User: The target is a lipocalin family protein from Flavobacteriaceae: MKTLKLITLSLLFSITFFSCESDDDSSSSEPTTQELLAHKWFIKSVKPVGNPVHVNNDCEATSYYDFKSDGTFITDTFYINSVTNECLSGGYYEGTYTLLDNNETIHVTLGSVSGNYTITAISTSELILTAPGEFVFFR

The starting binder is a nanobody: QVQLVESGGGLVQAGGSLRLSCAASGSNLSNYPTGWYRQAPGKQRELVAAIYPAGLIAYADSVKGRFTLSRDNAKNTVYLQMNSLKPEDTAVYYCNVAEKQQYWGQGTQVTVSS

Structure prediction before any mutation:
Amino acid sequence: MKTLKLITLSLLFSITFFSCESDDDSSSSEPTTQELLAHKWFIKSVKPVGNPVHVNNDCEATSYYDFKSDGTFITDTFYINSVTNECLSGGYYEGTYTLLDNNETIHVTLGSVSGNYTITAISTSELILTAPGEFVFFR
Amino acid sequence: QVQLVESGGGLVQAGGSLRLSCAASGSNLSNYPTGWYRQAPGKQRELVAAIYPAGLIAYADSVKGRFTLSRDNAKNTVYLQMNSLKPEDTAVYYCNVAEKQQYWGQGTQVTVSS
Repeated sequence: MKTLKLITLSLLFSITFFSCESDDDSSSSEPTTQELLAHKWFIKSVKPVGNPVHVNNDCEATSYYDFKSDGTFITDTFYINSVTNECLSGGYYEGTYTLLDNNETIHVTLGSVSGNYTITAISTSELILTAPGEFVFFR
Repeated sequence: QVQLVESGGGLVQAGGSLRLSCAASGSNLSNYPTGWYRQAPGKQRELVAAIYPAGLIAYADSVKGRFTLSRDNAKNTVYLQMNSLKPEDTAVYYCNVAEKQQYWGQGTQVTVSS
């Protein structure tokens, strides 16, 4: 574990690299992919197949994929109306998702169609999907 | 006024390929779900493939692995690449955009002979 220690005066700066008991082995557990994914994710940028990368403006960045813990999938996307300058919904859709392939693939169903999307990165602040194209999200 | 113009249909032997195109005017396809429906004689129109505004793509089970939907944002055009075609793919294919209301092209015939 850790060891430690260190001079100190005690412990001004010292609290224990120990390694141990408090920090590494550690009573906390890391979140699962399902726990990380089960969140509302806003779209930061997209690179659709055959198109350049598009970084979302403030309106577009309110677009989201919401993976509920009960398996519900919701998406709503937003754009600026060029005539009125209002931020408008391009469409709200609800479906379901499941995780496949050792939690590396999201299977999304929207009515009579479905697709598989690969998780290439996920953390508490970022999600990257590849399917087809690349999609970068934040929360 | 939204207009959708499909092209690329035709007659092809089973196992062959076709590429359908749908060029749009009066609507920016990247803002709305767009895709392809098909209707065979005596059957209901069915959704084949859709691309959602951020680029999420989904397919009917009957076409997965054979059909590929794509969108060229600069040309305001969606494409359906159809490979490994089967006689059961024979239908009129319609381009669709789901804005405030549904807009449809006039359809393009795809006929797959055995």

Where do they meet?

Reply: On a face of the target's strands that includes Tyr65, Tyr79, Tyr93 and Tyr117, a greasy patch of Val108, Leu110 and Val113, and a loop bearing Asn51. The nanobody approaches with CDR1, CDR2 and some framework; its numbering is sequential along the chain. Every structure and outcome here comes from prediction, with no binding measured.

User: The first round puts proline in place of Gly55 and tyrosine in place of Leu56, both in CDR2. What happens?

Reply: Predicted binding is greatly reduced, and no reliable complex emerges. In the parent sequence, the best design so far, Gly55 grazes target Phe135 and Leu56 rests against target Tyr65 and Tyr117. Proline may restrict the loop, or tyrosine may crowd its neighbours.

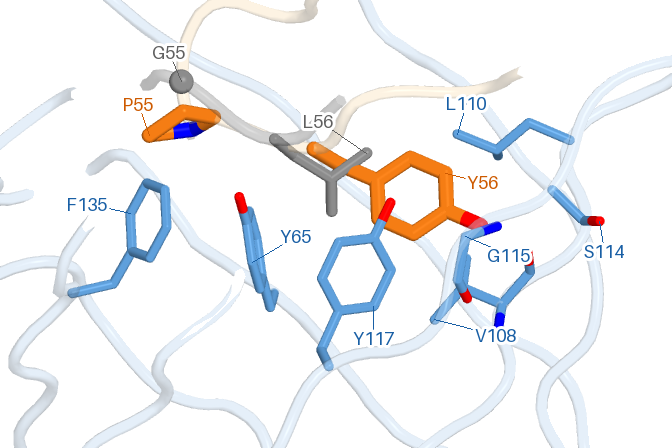
Tyrosine in place of Leu56 and proline in place of Gly55, overlaid on the parent's pose near target Tyr65, Tyr117 and Phe135, with old side chains gray, new ones orange and target residues blue. The close-ups each come from a single predicted structure, whose polar contacts are dashed; only those that persist from model to model count as bonds in the text.

User: What about isoleucine in place of Tyr32 and serine in place of Pro33, in CDR1?

Reply: This is a better predicted binder and becomes the parent sequence. Ile32 still leans on target Tyr79, though it gives up tyrosine's hydrogen bond there and its contact with target Gly90. Ser33 keeps proline's contact with target Tyr93 and adds a hydrogen bond, while binder Glu99 now bonds to Tyr79. The new bonds may explain the gain, but neither mutation is tested separately.

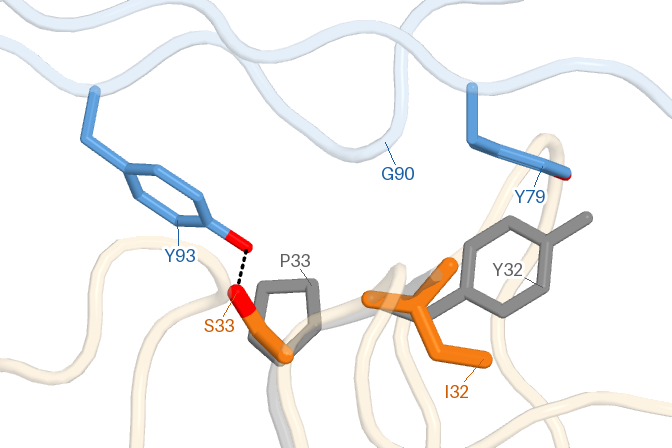
Isoleucine in place of Tyr32 and serine in place of Pro33, beside target Tyr79, Gly90 and Tyr93.

User: And valine in place of Glu99, in CDR3?

Reply: Predicted binding is essentially unchanged, so the parent stays. Valine cannot make glutamate's hydrogen bond to target Tyr79 and only brushes the ring, which suggests that this bond contributes little.

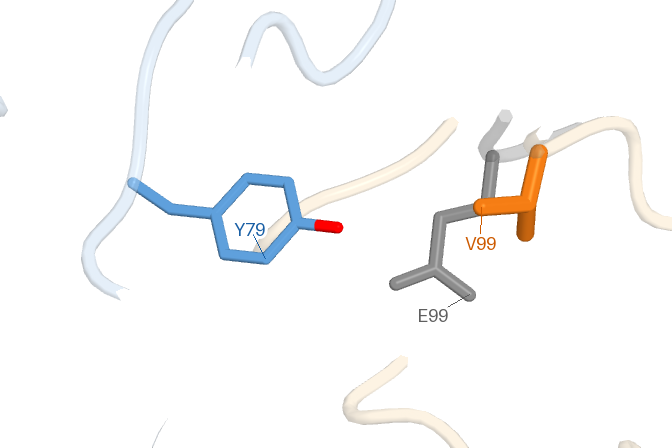
Valine in place of Glu99, near target Tyr79.

User: How do tyrosine in place of Pro53 and valine in place of Leu56 fare?

Reply: They are predicted to weaken binding sharply, leaving the placement uncertain. Pro53 sits against target Thr77. In this parent, Leu56 touches target Val108, Gly115 and Tyr117, with a backbone hydrogen bond to Tyr117. Tyrosine could be too bulky for the first spot, or valine too short for the second.

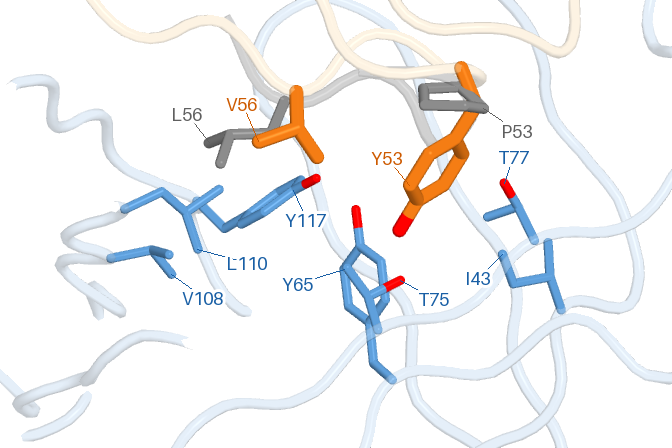
Valine in place of Leu56 and tyrosine in place of Pro53, overlaid on the parent's pose near target Thr77, Val108 and Tyr117.

User: What does aspartate in place of Gly55 do?

Reply: It is predicted to be neutral and is not kept. Glycine only skims the target, whereas aspartate reaches target Pro48 and Phe135. There seems to be room here, but these nonpolar neighbours offer a carboxylate little.

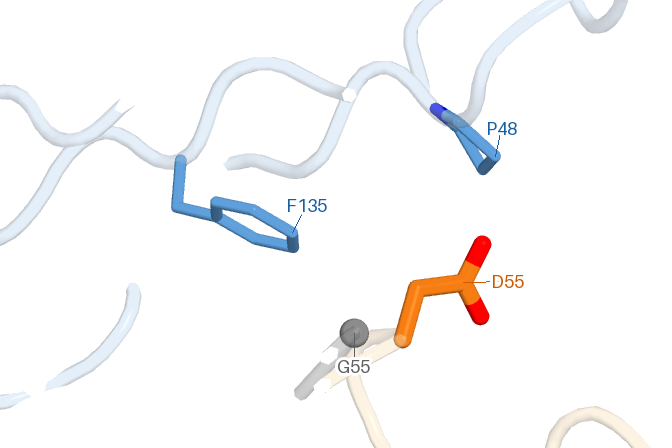
Aspartate in place of Gly55, beside target Pro48 and Phe135.

User: Next, asparagine in place of Ser33 and asparagine in place of Gly55?

Reply: That gives a much poorer predicted binder. Asn33 retains the hydrogen bond and contact with target Tyr93, Asn55 meets target Val46, Pro48 and Phe135, and binder Leu56 gains contact with target Tyr65. These contacts do not explain the loss.

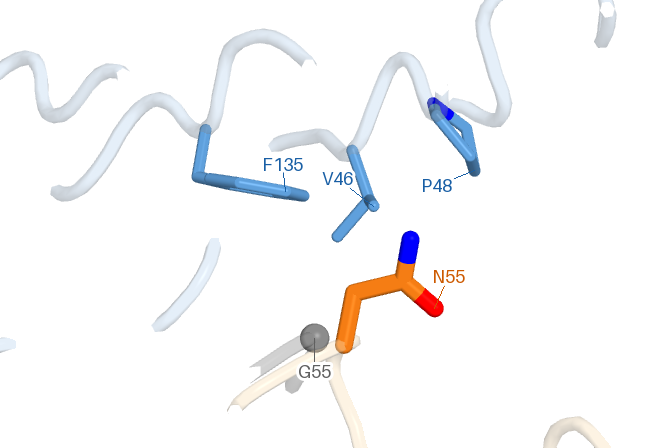
Asparagine in place of Gly55, beside target Val46, Pro48 and Phe135.

User: And asparagine in place of Tyr52 with arginine in place of Ile57, both in CDR2?

Reply: The pair is predicted to be strongly deleterious, with no dependable docking. Tyr52 lies against target Tyr93 and Leu110, and Ile57 against target Pro132. Both mutations bring polar groups to largely nonpolar contacts, and either could be responsible.

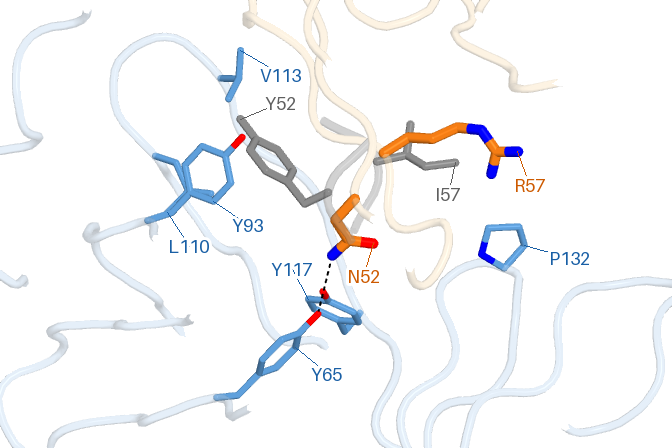
Asparagine in place of Tyr52 and arginine in place of Ile57, near target Tyr93, Leu110 and Pro132.

User: What of serine in place of Tyr52 and histidine in place of Tyr59?

Reply: Predicted binding is heavily reduced, and the binder finds no convincing position. CDR2's Tyr59 bonds to target Ser114 backbone to backbone, which histidine could also do in principle. Suspicion therefore falls on losing the ring at 52, though this round cannot settle it.

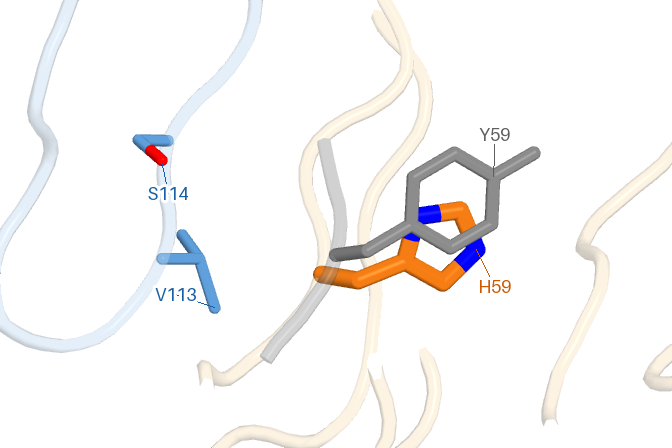
Histidine in place of Tyr59, near target Val113 and Ser114.

User: Suppose there is leucine in place of Tyr52 and tyrosine in place of Leu56?

Reply: This is expected to be a far weaker binder, without a trustworthy fit. The swap preserves composition but changes the shapes facing target Tyr93 and Leu110 at 52, and target Val108 and Tyr117 at 56. Hydrophobic character alone is apparently insufficient.

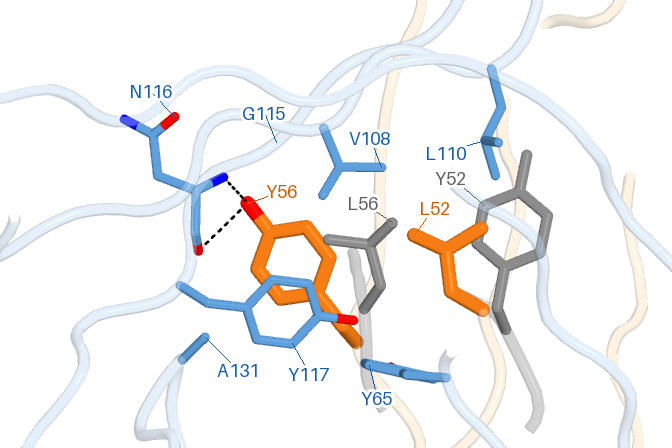
Tyrosine in place of Leu56 and leucine in place of Tyr52, near target Val108, Leu110 and Tyr117.

User: What about serine in place of Tyr52 alone?

Reply: It is predicted to weaken binding severely, and the complex becomes uncertain. Serine keeps a hydroxyl but lacks the ring that spans target Tyr93 and Leu110, so that broad surface is probably what matters. This mutation could account for the earlier result with histidine at 59.

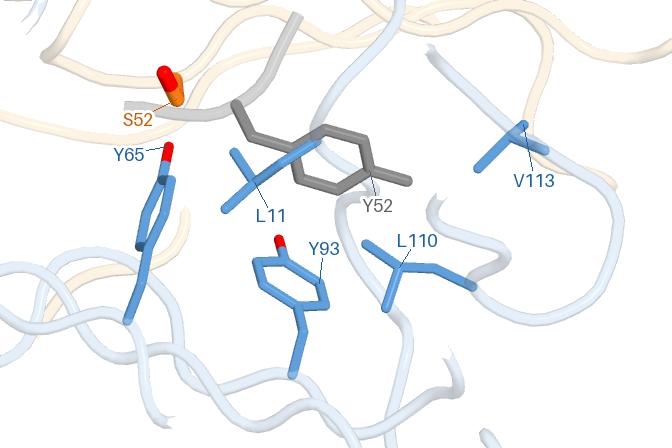
Serine in place of Tyr52, near target Tyr93, Leu110 and Val113.

User: And glutamate in place of Leu56 with tryptophan in place of Ile57?

Reply: They make a far poorer predicted binder whose position is unresolved. Glutamate would bring a charge to leucine's spot by target Val108 and Tyr117, and tryptophan would add bulk beside target Pro132. Either may be costly.

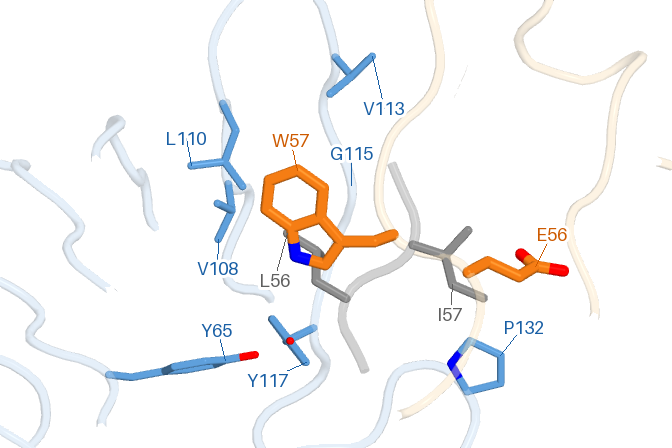
Glutamate in place of Leu56 and tryptophan in place of Ile57, overlaid on the parent's pose near target Val108, Tyr117 and Pro132.

User: How about leucine in place of Asn31, in CDR1, and serine in place of Ala98, in CDR3?

Reply: Predicted binding is reduced. Asn31 rests on target Tyr79, but leucine leaves it and only grazes target Glu60. Position 98 has faint contacts either way, near target Gly90 and Tyr93 with alanine and just Tyr93 with serine. The lost Tyr79 contact is a plausible cause.

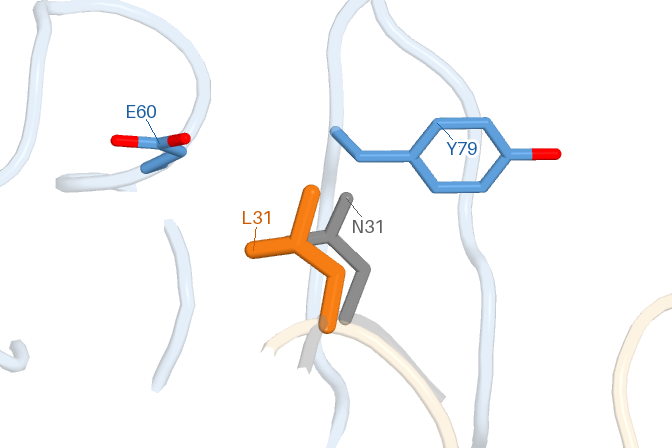
Leucine in place of Asn31, near target Glu60 and Tyr79.

User: What follows from aspartate in place of Ser33 and threonine in place of Tyr52?

Reply: The combination is predicted to be highly deleterious, yielding no credible arrangement. Both original residues touch target Tyr93. Threonine probably leaves a gap much as serine does at 52, so the effect of a charge at 33 cannot be judged.

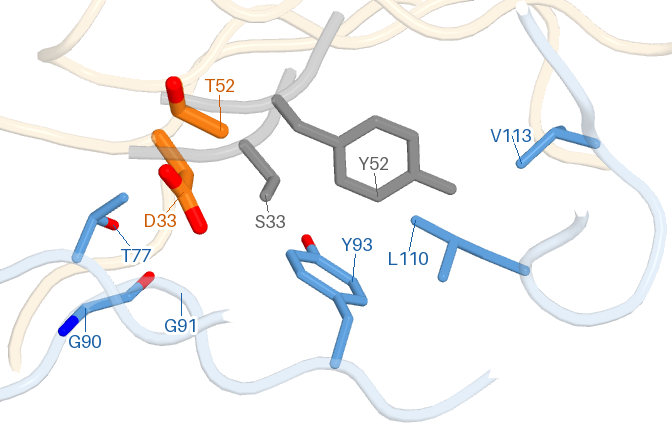
Aspartate in place of Ser33 and threonine in place of Tyr52, near target Tyr93 and Leu110.

User: And tyrosine in place of Leu56 with proline in place of Ala98?

Reply: This is expected to be a much weaker binder, again without a settled placement. Ala98 hardly reaches target Gly90 and Tyr93, but proline could distort the base of CDR3. Tyrosine at 56 keeps accompanying large losses, suggesting a poor fit by target Val108 and Tyr117, although it never appears alone.

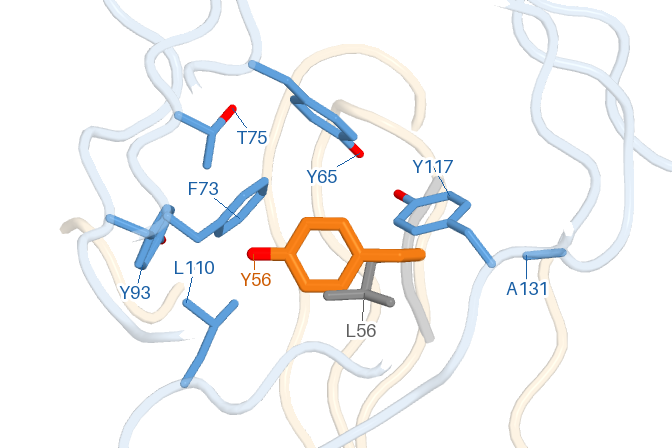
Tyrosine in place of Leu56, overlaid on the parent's pose near target Tyr65, Phe73 and Tyr117.

User: What about glycine in place of Ala54 and leucine in place of Ala58, in CDR2?

Reply: Predicted binding is improved, and this becomes the parent sequence. Ala58 touches target Val113 and Ser114; leucine keeps these and extends to target Val108 and Leu110. Gly54 loosens alanine's contact with target Tyr65. Elsewhere, binder Pro53 reaches target Gly90, and binder Glu99 loses its bond to target Tyr79. Covering the greasy patch is a likely benefit, but glycine's flexibility may contribute too.

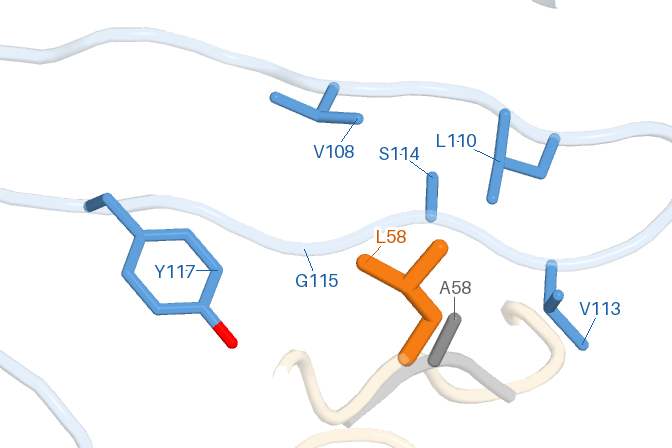
Leucine in place of Ala58, beside target Val108, Leu110, Val113 and Ser114.

User: Then alanine in place of Pro53 and lysine in place of Ile57?

Reply: Together they are predicted to weaken binding greatly. Ala53 stays on target Thr77 but loses target Gly90, while Lys57 keeps the backbone bond to target Tyr117. Binder Ser33 gains contact with target Tyr93, but framework Arg71 and Asn73 lose their backbone hydrogen bonds with target Asn51. The binder may shift without proline's rigidity, though lysine could also be responsible.

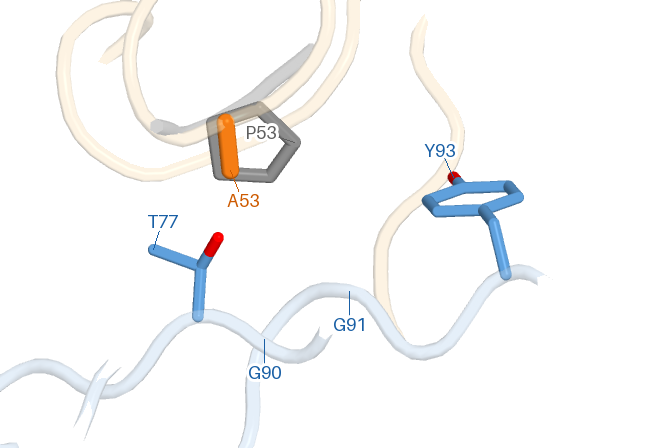
Alanine in place of Pro53, near target Thr77 and Gly90.

User: And tryptophan in place of Asn31 with methionine in place of Tyr52?

Reply: The result is a poorer predicted binder. Trp31 trades target Tyr79 for target His54 and Glu60. Met52 preserves the contacts with target Tyr93 and Leu110, so a long nonpolar chain may partly substitute for the ring. Binder Pro53 loses target Gly90, and binder Leu56 exchanges target Phe73 for Phe135. The cost cannot be assigned to either mutation.

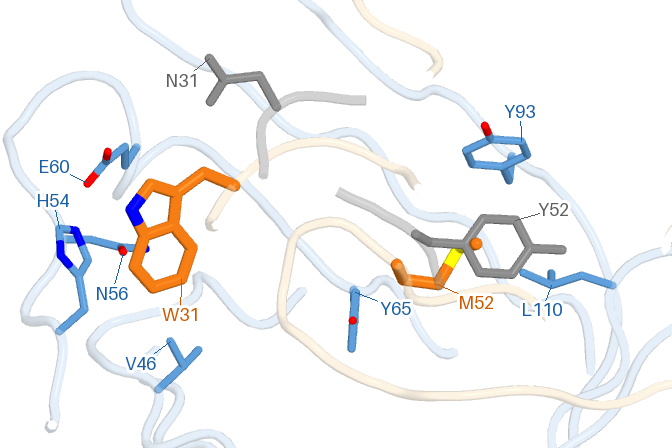
Methionine in place of Tyr52 and tryptophan in place of Asn31, near target His54, Glu60, Tyr93 and Leu110.

User: What does phenylalanine in place of Ile32 do?

Reply: It is predicted to be beneficial and is carried forward. In this parent, isoleucine merely skims target Gly90, whereas phenylalanine lies against both Gly90 and target Tyr79. Glycine has no side chain, so it probably leaves a flat surface that suits a ring.

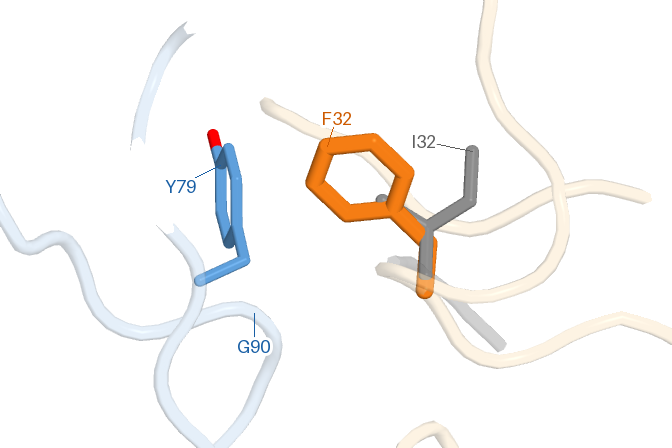
Phenylalanine in place of Ile32, beside target Tyr79 and Gly90.

User: Which design is best overall?

Reply: That one, a far better predicted binder than the start, with a confidently modelled interface. It carries Phe32, Ser33, Gly54 and Leu58, and Gly54 now makes a backbone hydrogen bond to target Thr77.

Its sequence is: QVQLVESGGGLVQAGGSLRLSCAASGSNLSNFSTGWYRQAPGKQRELVAAIYPGGLILYADSVKGRFTLSRDNAKNTVYLQMNSLKPEDTAVYYCNVAEKQQYWGQGTQVTVSS

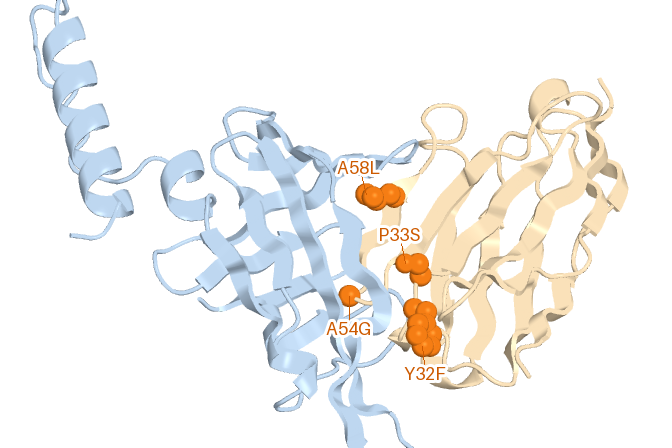
The final complex, with the target pale blue, the binder pale orange and side chains that differ from the start as orange spheres.

User: So what does this target want from a binder?

Reply: The predictions favor close-fitting aromatic and nonpolar side chains, chiefly from CDR2. The clearest evidence is for tyrosine at binder position 52, against target Tyr93 and Leu110, and phenylalanine over isoleucine at 32, against target Tyr79 and Gly90. Paired mutations support leucine at 58 on the greasy patch, leucine at 56 among target Tyr65, Phe73 and Tyr117, serine at 33 bonding to target Tyr93, and Asn31, Pro53 and Gly54. Backbone hydrogen bonds tie binder Ile57 and Tyr59 to target Tyr117 and Ser114, and binder Arg71 and Asn73 to target Asn51.

They disfavor small polar residues at 52 and, less certainly, replacing Pro53, Leu56 or Ile57, or putting large hydrophobic residues at 31. Extra contact at 55 brings no predicted gain.